Client: The target is a carrier domain-containing protein from Verrucomicrobiota.

Target sequence: MPVSEDRKQEITKSLKRCSEETLAAALRFEETKNLDELDAIILGVLARDAANPRPDGVASVTDDMKLIEDIGMDSFGMIEVVMTAEEVLGLTIATEELSGIVTLGDLKKFLRSKFGASAS

Starting minibinder: SLSPDEAEFVAMSFQFARRFEQRFRGKYPESVELIAELLRLLEQVENSDDKAEQEELIEQIRAAQRKLLQISRDNN

Consultant: Every structure and effect on binding here is a computational prediction, not a measurement.

Client: How does E8D with R73P do?

Consultant: Predicted affinity is lower. In the starting binder, Glu8 on helix 1 hydrogen-bonds to target Ser99, while Arg73 on helix 3 bonds to target Thr84 and Glu87. The mutant cannot be placed reliably. Proline may disturb the helix, but neither substitution is isolated.

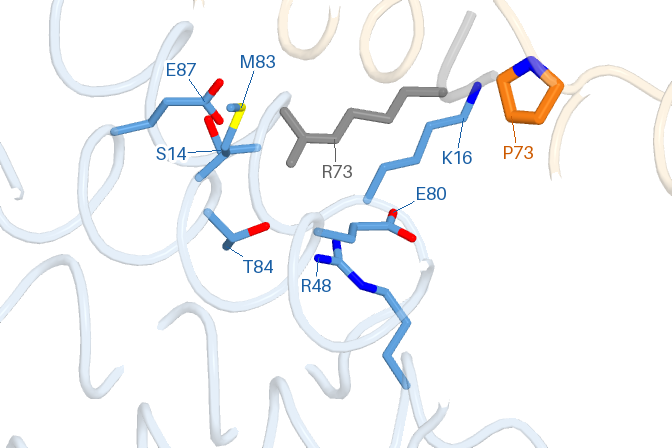
R73P overlaid on the earlier pose, with the old side chain gray, the new orange, and target residues including Thr84 and Glu87 blue. Dashes in these pictures mark polar contacts in a single prediction; the text follows the consensus of the predictions, so the two can differ.

Client: What about F16E, F20L and R73A?

Consultant: That mutant comes out far behind in the prediction, with an uncertain pose. It removes Arg73's salt bridge, replaces Phe20, which grazes target Phe76, and puts a charge where Phe16 meets target Phe76 and Ile79, probably a poor match for those oily residues.

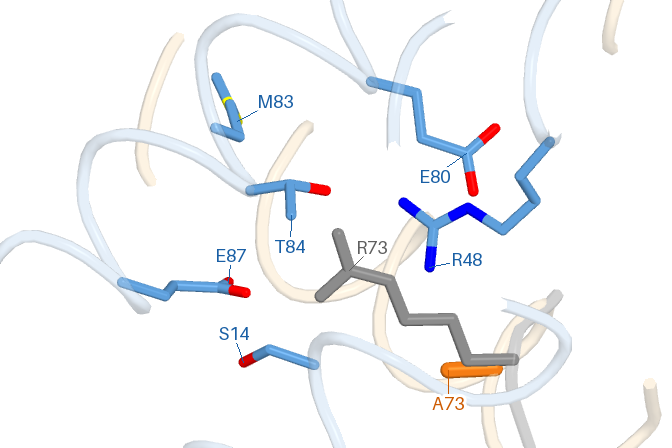
R73A overlaid on the earlier pose, near target Thr84 and Glu87.

Client: And F16I alone, on helix 1?

Consultant: It is predicted to diminish binding. No dependable pose emerges, but hydrophobicity alone seems insufficient: target Phe76 and Ile79 may prefer a broad aromatic ring.

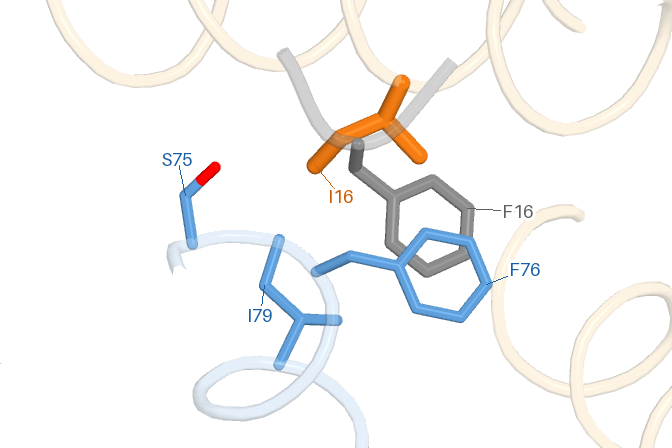
F16I beside target Ser75, Phe76 and Ile79.

Client: What does Q15D do next door?

Consultant: Predicted affinity is much higher, making this the incumbent, the design that subsequent mutants build on. Gln15 only brushes target Ser75, whereas Asp15 rests against it and forms a hydrogen bond, plausibly because a short carboxylate suits that donor. The binder also gains a Phe16 backbone bond to Ser75, and its Arg19 and Phe24 meet target Asp74 and Phe76, respectively.

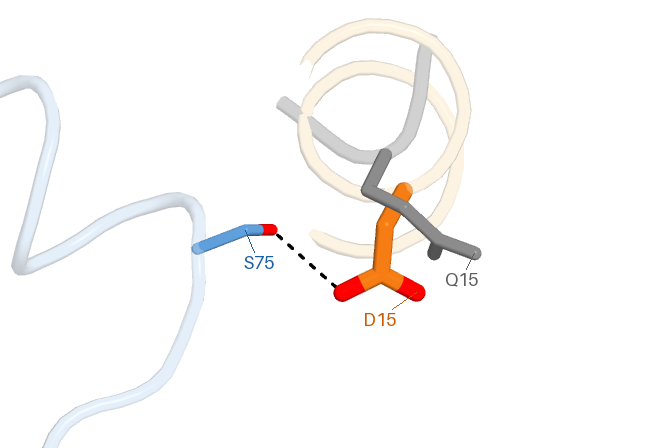
Q15D beside target Ser75.

Client: How about R23Q, Q70W and R73Q?

Consultant: Together they are predicted to diminish binding sharply. Trp70 reaches target Glu10 and Lys13, but Gln23 nearly loses target Phe76. Gln73 makes only a backbone bond to target Lys16, giving up arginine's salt bridges with target Glu80 and Glu87. Losing that charge pairing probably contributes.

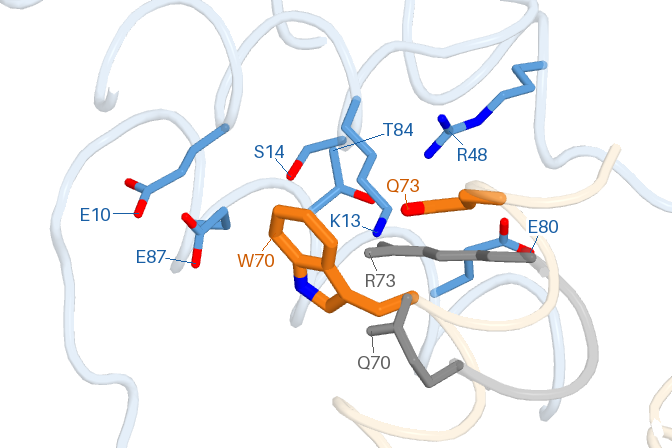
R73Q and Q70W with target Glu10, Lys13, Glu80 and Glu87.

Client: Does E8T matter?

Consultant: Predicted affinity is essentially unchanged, so the incumbent stays. Threonine lies against target Ser99 as glutamate does. The binder's Phe16 backbone bond to target Ser75 disappears, suggesting that it matters little.

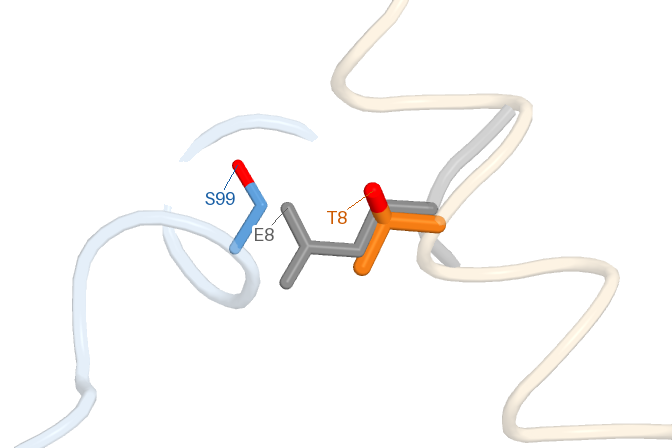
E8T beside target Ser99.

Client: What of E8N, F24V and R73L?

Consultant: The prediction puts them far behind. Asn8 scarcely reaches target Ser99, Val24 loses target Phe76, and Leu73 cannot pair with target Glu80 and Glu87. An uncharged side chain again seems ill suited to that acidic patch, though the blame may be shared.

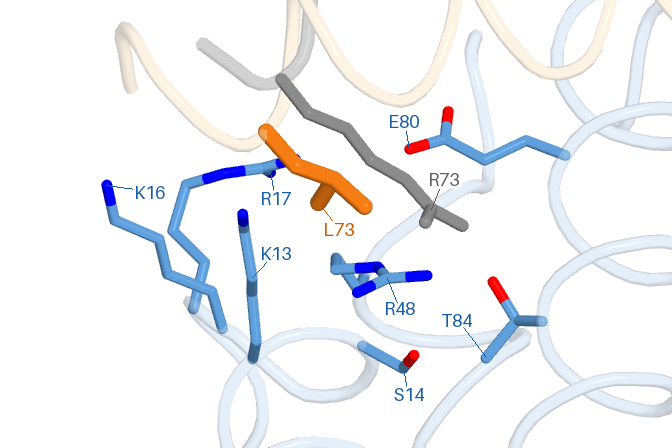
R73L near target Lys16, Glu80 and Thr84.

Client: And D15T?

Consultant: Predicted affinity is much lower. Thr15 still touches target Ser75 but makes no hydrogen bond, and binder Arg19 and Ile58 lose their packing on target Asp74 and Thr95. Aspartate appears better placed to bond here than threonine or glutamine.

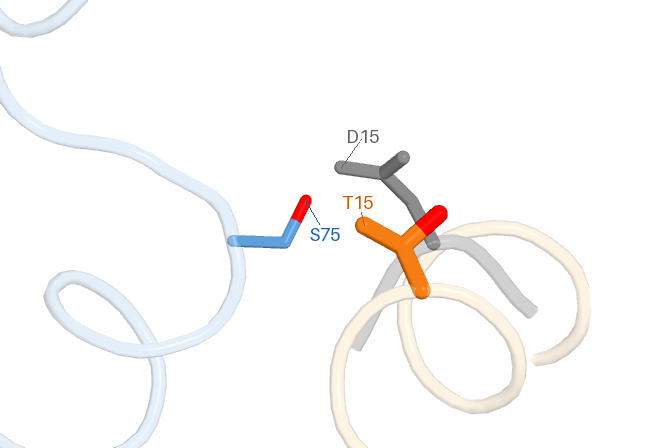
D15T beside target Ser75.

Client: What happens with E8R, F16M and N76L?

Consultant: This mutant falls far behind in the prediction and has no trustworthy pose. It alters the binder's contact with target Ser99, its ring against target Phe76 and Ile79, and its terminal residue, which makes a backbone bond with target Lys16. The missing ring is a plausible but unproven cause.

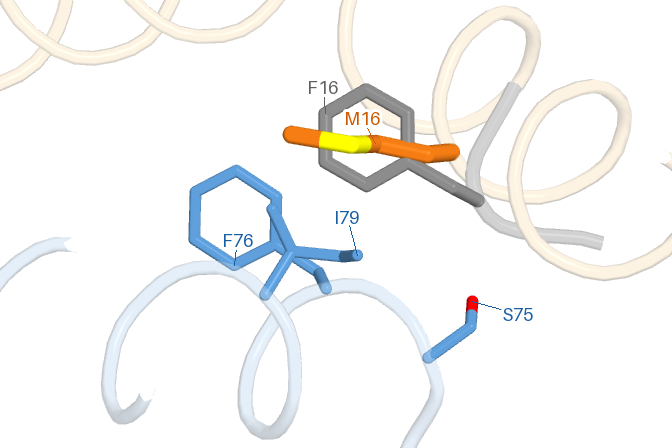
F16M with target Ser75, Phe76 and Ile79.

Client: How do D5N and M12N fare on helix 1?

Consultant: They are predicted to diminish binding greatly. Asn5 keeps the hydrogen bond to target Ser99 but leaves Glu96. Asn12 retains target Ser75 but loses Ile79, perhaps being too short and polar to replace methionine. Binder Phe9 also slips off target Leu98.

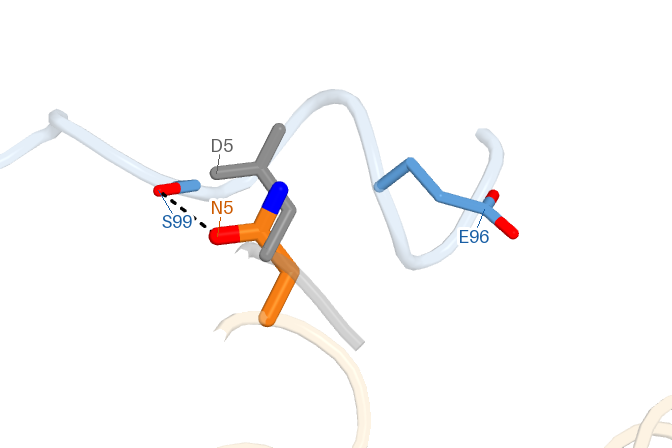
D5N near target Glu96 and Ser99.

Client: And R66N with L69H, on helix 3?

Consultant: Predicted affinity is far lower. In the incumbent, Arg66 pairs with target Glu86 and leans on Met83, while Leu69 nestles among target Phe76, Ile79, Glu80 and Met83. The mutant's placement is unclear, but lost charge and added polarity at a greasy site could both hurt.

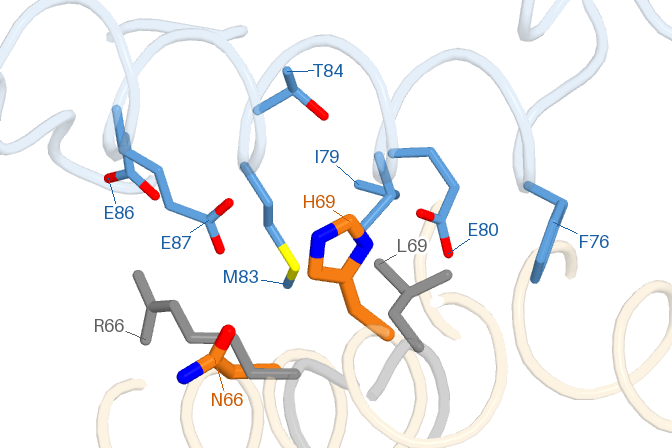
L69H and R66N with target Phe76, Ile79, Met83 and Glu86.

Client: What about F16Q alone?

Consultant: It comes out far behind in the prediction, without a reliable pose. Isoleucine also falls short here, so the likely lesson is that target Phe76 and Ile79 favor an aromatic partner and tolerate a polar amide poorly.

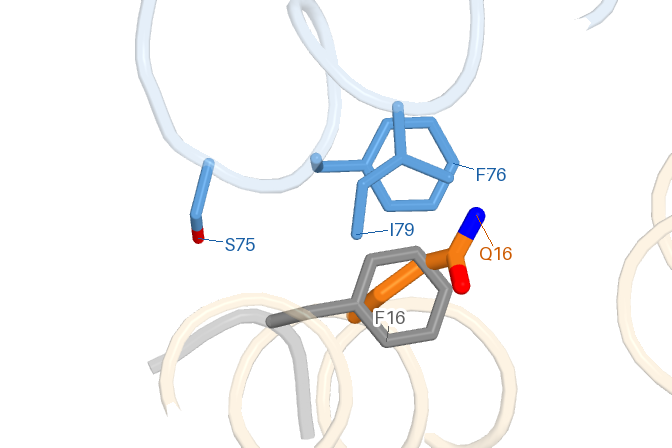
F16Q beside target Ser75, Phe76 and Ile79.

Client: How does D5P with R19I compare?

Consultant: The pair is predicted to boost binding, and both join Asp15 in the incumbent. Pro5 loses the hydrogen bond to target Ser99 but still sits against it and Glu96; proline is often tolerated at a helix's start. Ile19 keeps arginine's contact with target Asp74 and adds Phe76. That hydrophobic contact may help, though neither substitution can take sole credit.

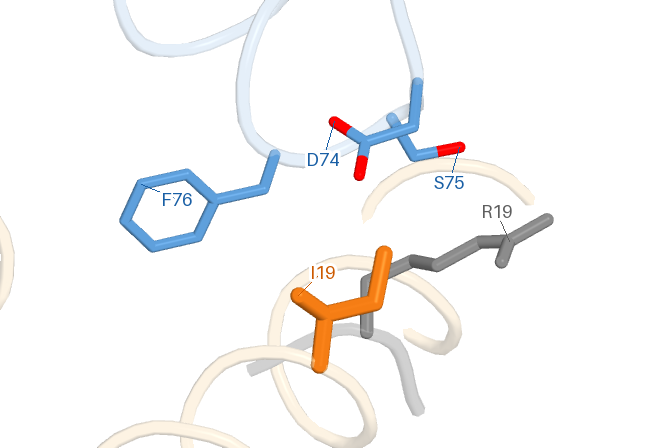
R19I with target Asp74, Ser75 and Phe76.

Client: What do R62M and R73K do on helix 3?

Consultant: Predicted affinity is lower. Met62 forfeits arginine's salt bridge to target Glu86 and hydrogen bonds to target Thr95 and the Ile93 backbone. Lys73 stays positive yet loses target Glu80, Thr84 and Glu87, and binder Asp15 loses its bond to target Ser75. Arginine's reach and forked tip may matter beyond charge.

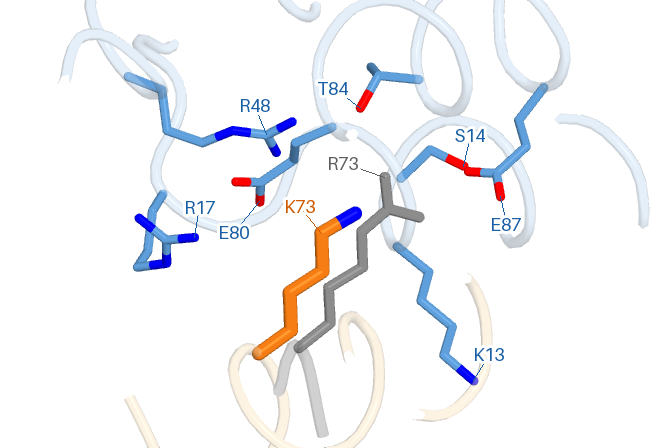
R73K near target Arg48, Glu80, Thr84 and Glu87.

Client: And E6T, early in helix 1?

Consultant: It comes out about level in the prediction and is not kept. Glu6 sits near the like-charged target Glu96, while Thr6 just skims target Thr95. Removing that repulsion apparently achieves little by itself.

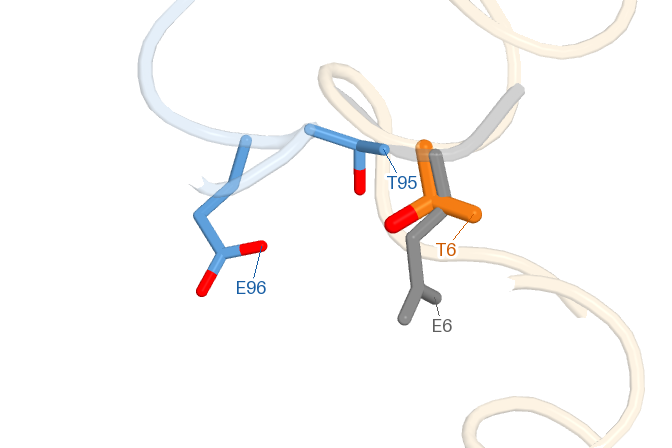
E6T near target Thr95 and Glu96.

Client: What about F9T, a turn along?

Consultant: It is predicted to diminish binding. Thr9 still meets target Thr95, as phenylalanine does, but binder Arg62 loses its hydrogen bond to that residue. The smaller side chain may also cover the surface less fully.

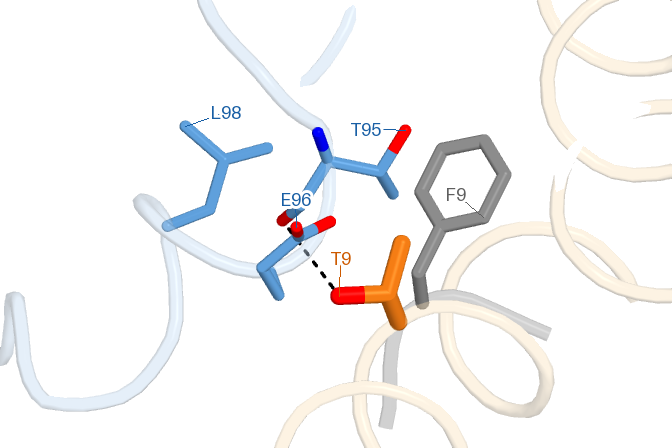
F9T with target Thr95, Glu96 and Leu98.

Client: How do E6I, A64V and L69I fare?

Consultant: They come out ahead in the prediction, and all enter the incumbent. Ile6 replaces a like-charge encounter with packing against target Thr95 and Glu96, which threonine does not achieve. On helix 3, position 64 has no consistent target contact before or after, and Ile69 keeps target Ile79, Glu80 and Met83 while losing Phe76. Binder Ile19 gains target Ser75. Ile6's packing is a plausible explanation, but its effect is not isolated.

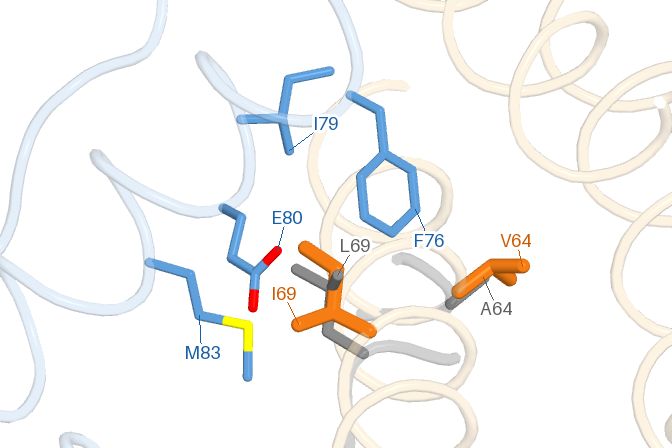
L69I and A64V with target Phe76, Ile79, Glu80 and Met83.

Client: Which design is best overall?

Consultant: That last mutant, with predicted affinity far higher than the start. It carries D5P, E6I, Q15D, R19I, A64V and L69I.

Final sequence: SLSPPIAEFVAMSFDFARIFEQRFRGKYPESVELIAELLRLLEQVENSDDKAEQEELIEQIRAVQRKLIQISRDNN

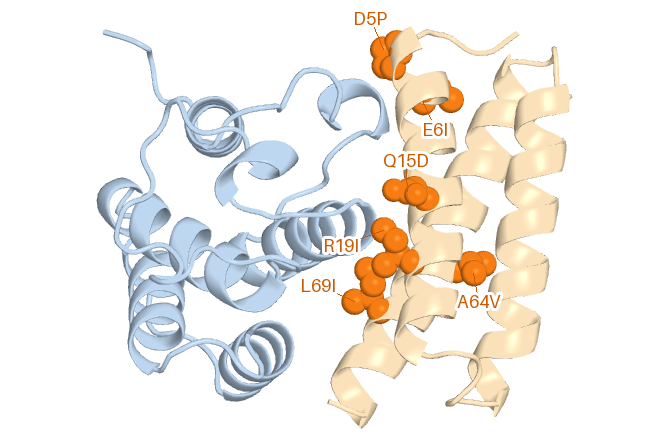
The final complex, with the target pale blue, the binder pale orange, and side chains that differ from the start as orange spheres.

Client: So what does this target want from a binder?

Consultant: The predictions favor hydrophobic coverage of target Phe76, Ile79 and Met83, most clearly by an aromatic ring at binder position 16, supported by Met12, Ile19 and leucine or isoleucine at 69. Around target Thr95 to Ser99 they favor Phe9 and, with less direct evidence, Pro5 and Ile6, while position 8 tolerates glutamate or threonine.

They also favor arginines at binder positions 62, 66 and 73, facing the acidic patch of target Glu80, Glu86 and Glu87, although those positions change only in combinations. Aspartate at 15 gives a large predicted gain, even though its bond to target Ser75 is not evident in the final model.

The predictions argue against putting polar residues into the hydrophobic center, shrinking Phe9 or Phe16, or replacing those arginines, perhaps even with lysine.